# Minibinder interactions with UPF0122 protein GMD30_06910

The target was UPF0122 protein GMD30_06910 from Eubacteriales.

Target sequence: MEEKLQQAYLYDFYGELLNEHQRRIYEDFVFNDLSLGEIAGEEGITRQGVADMIKRCGKKLSDYEKKLHLVEKFLSVKQDVEEIHRLAEQFHQTKDEQIVEQIATISNQILEEL

Starting binder sequence: DISKKDELIVLKQALNFIENELEEQEEEYEEVKKSGDEEKAIEILIFMNVLSQMYDKYDKKEKKLLKS

The two are predicted to dock like this:
């Protein structure tokens, strides 16, 4: 998974645990594609200060994810649903009944993940 | 470990995220249905159903935690 995409999901589930200043800087970096220098200019701090803040925020969000696994569960479910769709298309083309067994297996995995 | 206060914050944020995701999936469903891609439309309906179940699970967990 791309680093910024993972940072975005971590923020989507855990971002309210950051204070307002941290959220503003993290959002500018992750969602608005501002450089460290651009953020530093806006915040009136050093580029290194911005980098340190982003790193600390990312660690805090990741530490909560290690405890709660909300991003992992959401992405696993999303990927499993997408795979069921892909297998259903493959079954339509091939009529290979082993594909039905694969779909059933993934369906059970989704139920276990919830 | 995680405090009750922090867990409640995260659960509320997760519920908001799932609700927003459901809204986005409803919009995509309408677009996909207009395009005639019925298998993609079915995929979206399955995902929306699973998201609704995730919502119900986290909603129950939030309510249980508020009672403790």
């Amino acid at each position: 998974m791309e680093e910024k995409l993972q940072q975005a999901y971590l923020y989507d589930f855990y971002g309210e645990l950051l204070n307002e200043h941290q959220r503003r800087i993290y959002e500018d970096f992750v969602f608005n594609d501002l450089s460290l220098g651009e953020i530093a200019g806006e915040e009136g701090i050093t580029r290194q200060g911005v980098a340190d803040m982003i790193k600390r925020c990312g660690k805090k969000l990741s530490d909560y994810e290690k405890k709660l696994h909300l991003v992992e569960k959401f992405l696993s479910v999303k990927q499993d649903v997408e795979e069921i769709h892909r297998l259903a298309e493959q079954f339509h083309q091939t009529k290979d009944e082993q594909i039905v067994e694969q779909i059933a297996t993934i369906s059970n995995q989704i139920l276990e993940e919830l | 470990d995680i405090s009750k206060k922090d867990e409640l914050i995260v659960l509320k944020q997760a519920l908001n995220f799932i609700e927003n995701e459901l809204e986005e999936q409803e919009e995509e469903y309408e677009e996909v249905k207009k395009s005639g891609d019925e298998e993609k439309a079915i995929e979206i309906l399955i995902f929306m159903n699973v998201l609704s179940q995730m919502y119900d699970k986290y909603d129950k967990k939030e309510k249980k935690l508020l009672k403790s």

All structures and binding effects described here were computed, not measured.

## The first helix and the region around target Phe13

The first candidate carried Ile9Leu + Phe17Trp. In the starting binder, Ile9 lay against target Glu16 and Leu17, and Phe17 against target Tyr9, Asp12, Phe13 and Phe74. The predicted affinity showed a steep decline from the starting sequence, which remained the working design. Leu9 kept the same partners, but Trp17 lost Tyr9, and binder Glu21 and Leu51 came away from target Phe74. The larger ring may have crowded this aromatic cluster.

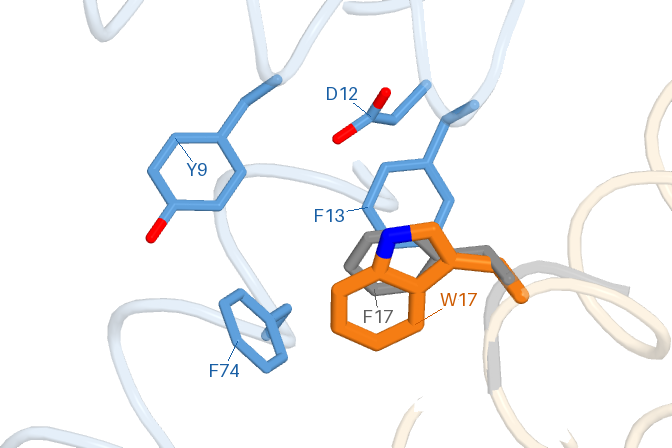
Phe17Trp with target Tyr9, Asp12, Phe13 and Phe74; in close-ups the old side chain is gray, the new one orange and the target's residues blue. Throughout, dashed lines are the polar contacts of just the one model drawn; a bond that most other predictions lack is treated as absent in the text.

Next came Gln13Ile + Gln53Met. Binder Gln13 had hydrogen-bonded to the backbone of target Tyr11, Asp12, Gly15 and Glu16, while Gln53 touched target Leu114. Predicted affinity following these mutations turned out far lower. No reliable bound arrangement emerged, but an isoleucine side chain cannot form hydrogen bonds, a plausible cause.

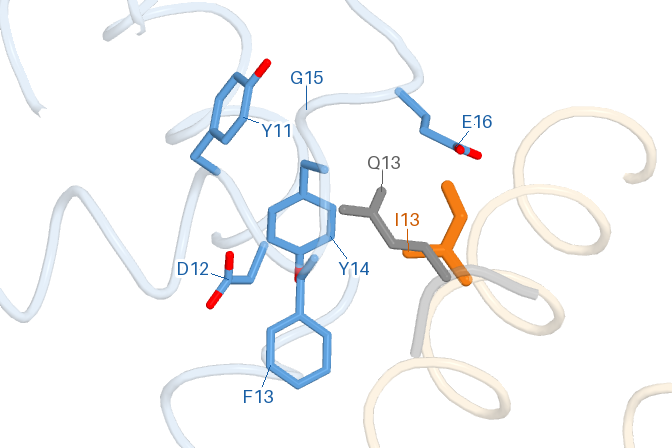
Gln13Ile with target residues Tyr11 through Glu16.

Phe17Leu + Glu21Gln altered two binder residues that shared target Phe74. This candidate was predicted to bind much more weakly than the working design. Leu17 reached neither Tyr9 nor Phe74, Gln21 only grazed Phe74, and binder Gln13 lost its bond to target Tyr11. Leucine was probably too small to bridge the aromatic residues.

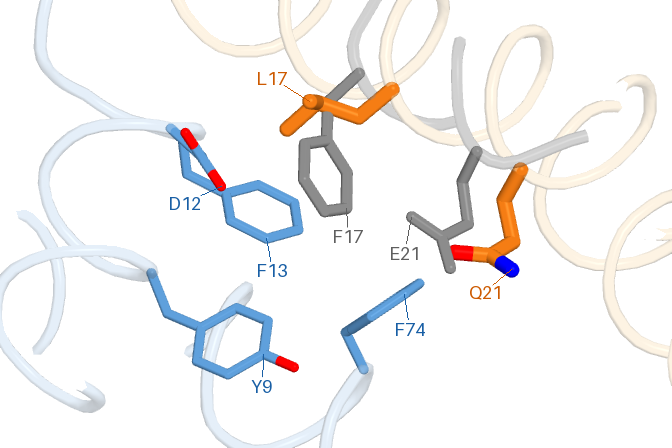
Phe17Leu + Glu21Gln with target Tyr9, Asp12, Phe13 and Phe74.

## Contacts along both helices

Glu21Phe + Glu43Lys replaced the glutamate beside target Phe74 and a second-helix glutamate that hydrogen-bonded to target His85 near the like-charged Glu82. The calculation indicated a large decline in affinity. Phe21 still met Phe74, while Lys43 touched His85 without a hydrogen bond and made no salt bridge to Glu82. The contacts did not account for so large a loss.

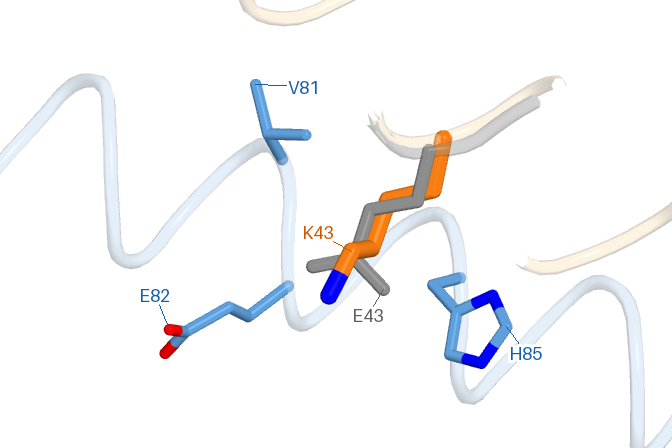
Glu43Lys with target Val81, Glu82 and His85.

In Ala14Glu + Gln53Arg, the original residues had rested on target Phe13 and Leu114, respectively. Computed affinity was far lower, and the binder could not be placed with confidence. Both mutations put charge against nonpolar side chains, where shedding water is costly, so either could have been responsible.

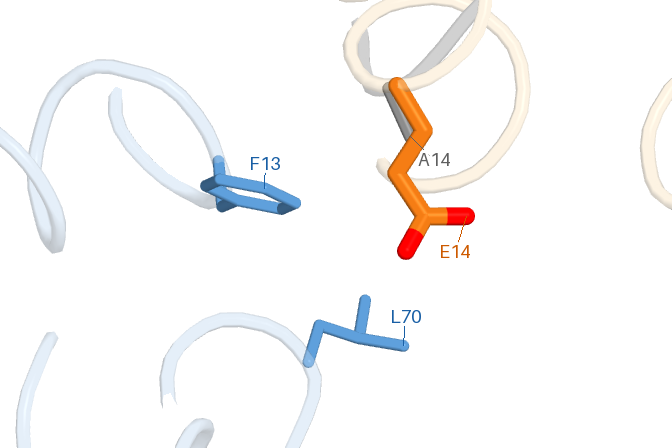
Ala14Glu with target Phe13 and Leu70.

Phe17Tyr + Glu39Asp + Phe47His + Lys57Phe was evaluated next. Binder Phe17 had occupied the aromatic cluster, Glu39 lay near target Glu89, and Phe47 covered target Phe74, Lys78 and Val81. Binder Lys57, close to target Lys73, bonded to the backbone of target Leu114. Modelled binding was much weaker. Tyr17 lost Tyr9, Asp39 had no stable partner, His47 merely brushed Lys78, and Phe57 met Lys73 and Leu114 without the hydrogen bond. Reduced nonpolar packing at position 47 was one likely contributor.

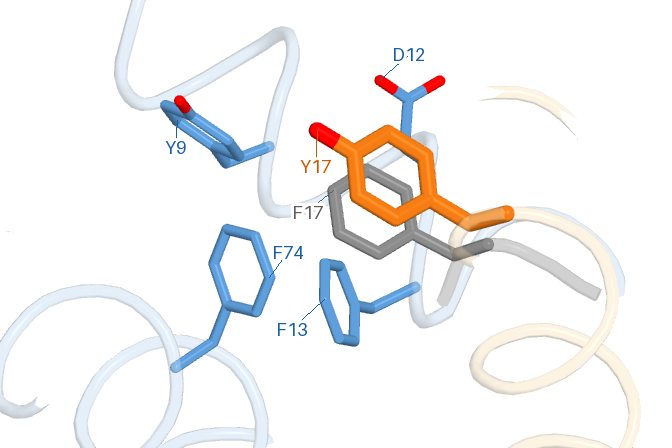
Phe17Tyr with target Tyr9, Asp12, Phe13 and Phe74.

Gln13Arg + Lys40His + Lys57Gln + Tyr58Phe changed the binder's backbone-bonding glutamine, a lysine skimming target His85, the lysine on target Leu114 and a tyrosine on target Leu70. Predicted affinity fell sharply relative to the working design. His40, Gln57 and Phe58 largely preserved the old contacts, but Arg13 bonded only to the backbone of target Asp12. Arginine is longer than glutamine and cannot accept hydrogen bonds, so it probably fitted this site poorly.

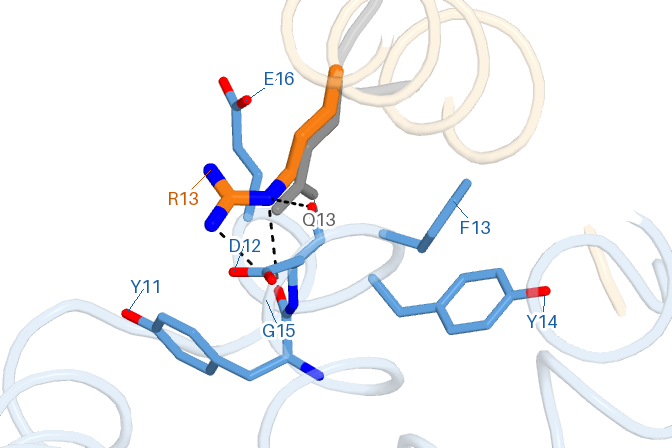
Gln13Arg with target residues Tyr11 through Glu16.

Ile2Leu + Phe47Leu involved the binder's N-terminal loop, where Ile2 touched target Tyr64 and Leu68, and the ring over target Phe74, Lys78 and Val81. Expected affinity turned out far lower. Leu2 kept its partners, whereas Leu47 retained only Val81, suggesting that this patch needed a broader side chain. Binder Asp6 also lost its packing with target Tyr64, and Gln13 its bond to target Gly15.

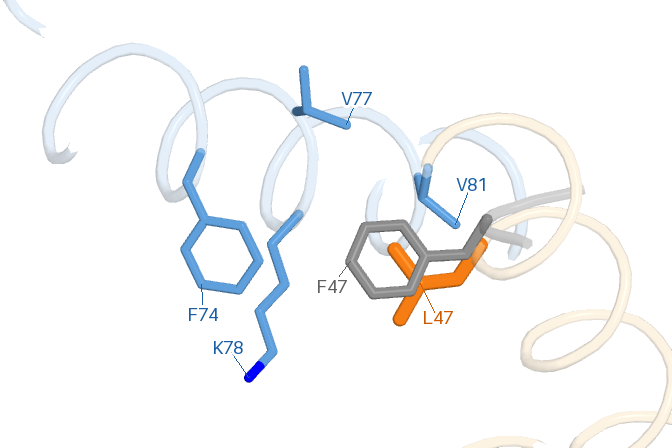
Phe47Leu with target Phe74, Val77, Lys78 and Val81.

Gln13Lys + Phe17Met replaced both binder residues that lay across target Asp12 and Phe13. The candidate was predicted to bind far more weakly than the working design. Both new side chains still touched that pair, but Lys13 made no backbone hydrogen bonds and Met17 missed target Tyr9 and Phe74. Flexible chains apparently could not stand in for the amide and the ring.

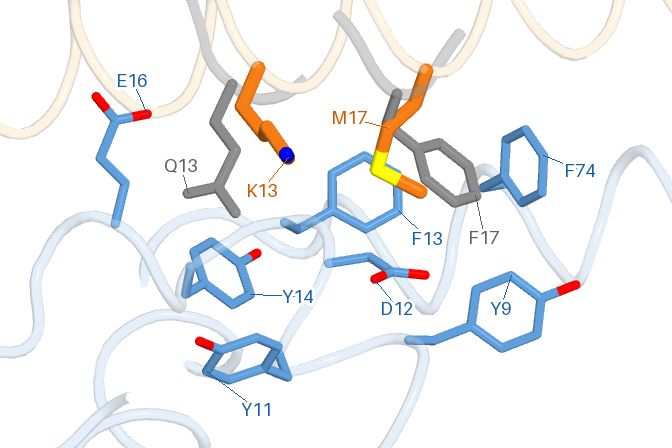
Gln13Lys + Phe17Met with target Tyr9, Tyr11, Asp12, Phe13, Tyr14, Glu16 and Phe74.

## The edges of the interface

Glu43Asp + Lys57Arg preserved the charges of the binder residues on target His85 and Leu114. The computed result was a decline in affinity. Both hydrogen bonds survived, and the like-charge pairings with target Glu82 and Lys73 disappeared. However, binder Ile46 left target Val81 and Val50 left target Leu114, which may have outweighed that relief.

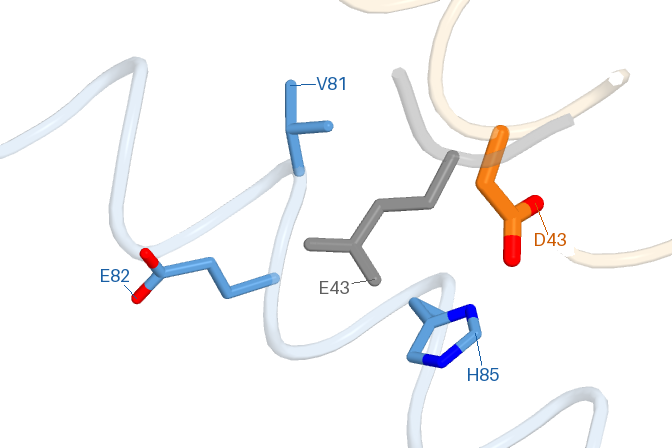
Glu43Asp with target Val81, Glu82 and His85.

Glu21Asn + Glu39Arg changed the binder glutamates on target Phe74 and near target Glu89. Predicted affinity was much lower. Arg39 gained a salt bridge to Glu89 and a hydrogen bond to target His92, but the shorter Asn21 scarcely reached Phe74. Exposed salt bridges often contribute little, although the contacts left the size of the drop unexplained.

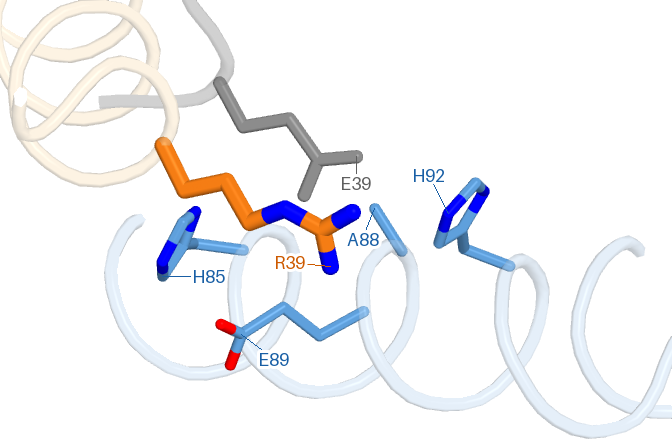
Glu39Arg with target His85, Ala88, Glu89 and His92.

In Ile2Leu + Met54Gln, the old residues had touched target Tyr64 and Leu68, and target Leu114, respectively. This binder was expected to bind far more weakly. The direct partners were unchanged, but binder Val50 lost target Leu114, and the Asp6 packing and Gln13 bond lost in the earlier Ile2Leu candidate disappeared again. Leu2 may have nudged the first helix, or a polar Gln54 may have suited its nonpolar surroundings poorly.

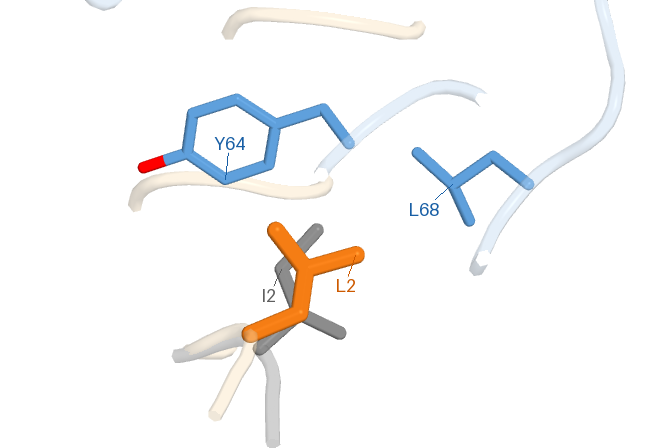
Ile2Leu with target Tyr64 and Leu68.

Glu39Ser + Lys57Ser replaced binder residues near the like-charged target Glu89 and Lys73, the lysine also bonding to target Leu114. Predicted affinity showed an improvement, and this candidate became the working design. Ser39 hydrogen-bonded to target His85 and Glu89, and Ser57 kept the bond to the Leu114 backbone. Binder Met54 gained target Phe74 and Val77, while Val50 traded target Leu114 for Val81. Small polar residues may have let the helix settle while removing repulsion, but neither mutation was tested alone.

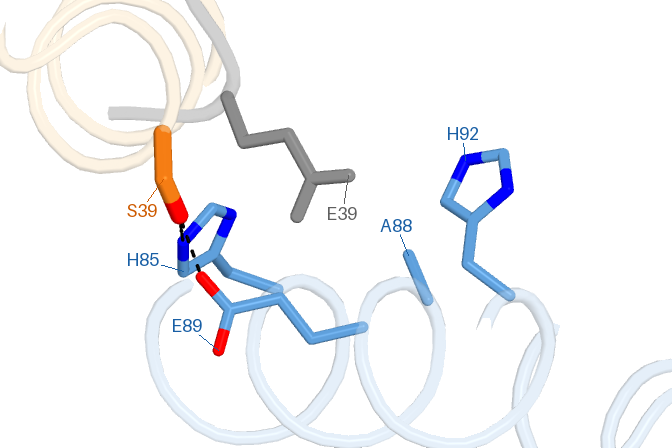
Glu39Ser with target His85, Ala88, Glu89 and His92.

## The second helix and the N-terminal segment

Ile2Val + Glu43Gly + Phe47Trp + Gln53Leu was built on the double-serine design. Binder Ile2 had touched target Tyr64 and Leu68; Glu43, target Glu82 and His85; Phe47, target Phe74, Lys78 and Val81; and Gln53, target Leu114. Computed affinity turned out higher, and all four mutations entered the working design. Val2 added target Lys67, Gly43 removed the charge beside Glu82, Trp47 extended to target Val77, and Leu53 gave Leu114 a nonpolar partner. These changes presumably outweighed the contacts lost by binder Glu21 and Val50, though their separate shares were unresolved.

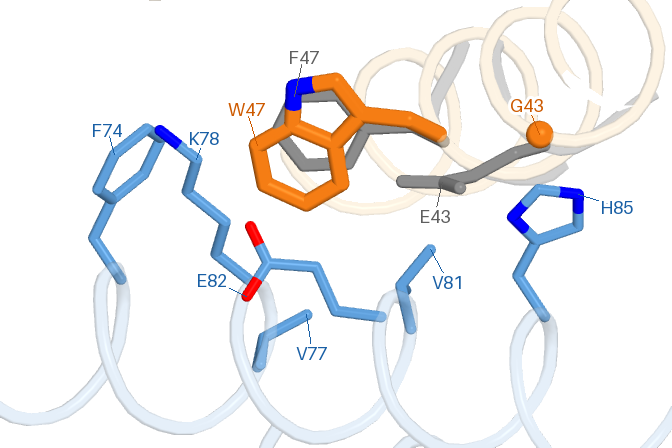
Phe47Trp + Glu43Gly with target Phe74, Val77, Lys78, Val81, Glu82 and His85.

Asp1Thr + Ile46Ala + Leu53Lys + Lys61Leu followed. Binder Asp1 had skimmed target Lys67, Ile46 and Leu53 rested on target Val81 and Leu114, and Lys61 lay near target Lys73. The candidate was predicted to bind more weakly than the working design and was not retained. Thr1 remained marginal, Ala46 and Leu61 had no stable partners, and Lys53 hardly reached Leu114. Lost nonpolar packing probably cost more than removing the repulsion from Lys73 returned.

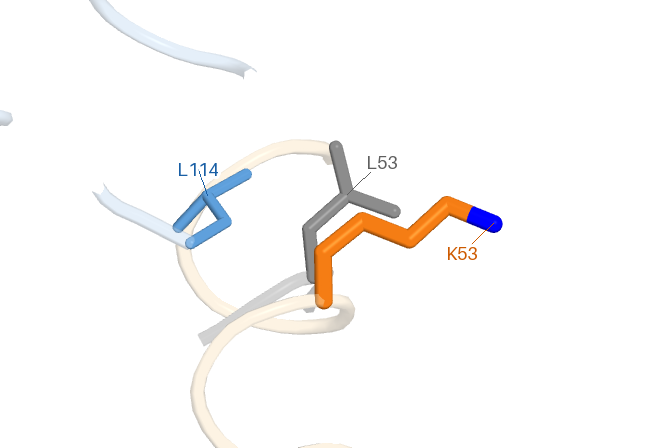
Leu53Lys with target Leu114.

Asp6Lys + Ile9Glu + Gln13Glu + Trp47Phe restored the original ring over target Val81 and altered three first-helix residues. Binder Asp6 had hydrogen-bonded to target Tyr64, Ile9 had touched target Glu16 and Leu17, and Gln13 had bonded to the target backbone. Predicted affinity declined steeply, and no dependable complex was obtained. The new glutamates would have brought negative charge near target Asp12 and Glu16, and Glu13 could not donate hydrogen bonds as glutamine did, either of which could have disrupted the fit.

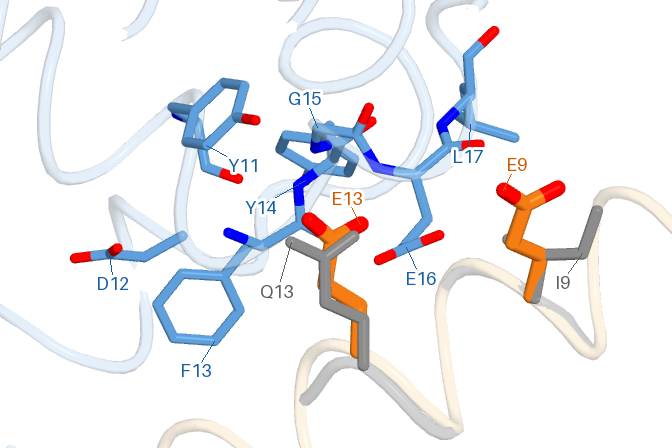
Gln13Glu + Ile9Glu, laid onto the earlier design's pose, with target residues Tyr11 through Leu17.

## What the target wants from a binder

The best design carried Ile2Val + Glu39Ser + Glu43Gly + Phe47Trp + Gln53Leu + Lys57Ser. It had a confidently modelled interface and was predicted to bind far more strongly than the starting binder.

Final binder sequence: DVSKKDELIVLKQALNFIENELEEQEEEYEEVKKSGDESKAIGILIWMNVLSLMYDSYDKKEKKLLKS

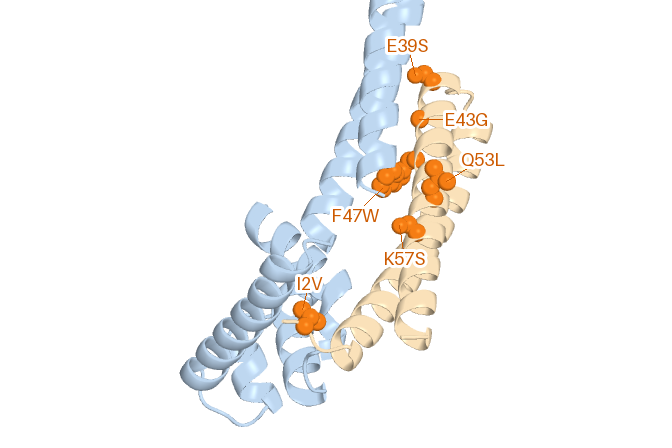
The final complex, with the target pale blue, the binder pale orange and side chains that differ from the start shown as orange spheres.

Because mutations were always combined, the preferences at single positions were inferred. On the binder's first helix, the predictions favored Gln13 for bonding to the target backbone and Phe17 for bridging target Tyr9, Phe13 and Phe74; every candidate replacing either fared far worse. Small Ala14, nonpolar Val2, Ile9 and Val10, and the hydrogen-bonding Asp6 completed this face.

On the second helix, the predictions favored a large aromatic residue at position 47, over target Phe74, Val77, Lys78 and Val81. It was supported by nonpolar residues at binder positions 46, 50, 53 and 54, covering target Val81 and Leu114. Small, uncharged residues suited the edges, with serine at 39 and 57 and glycine at 43.

The predictions argued against placing charge beside target Phe13 or Leu114, shrinking the nonpolar side chains at 17, 46 or 47, and relying on a peripheral salt bridge to make up for lost packing.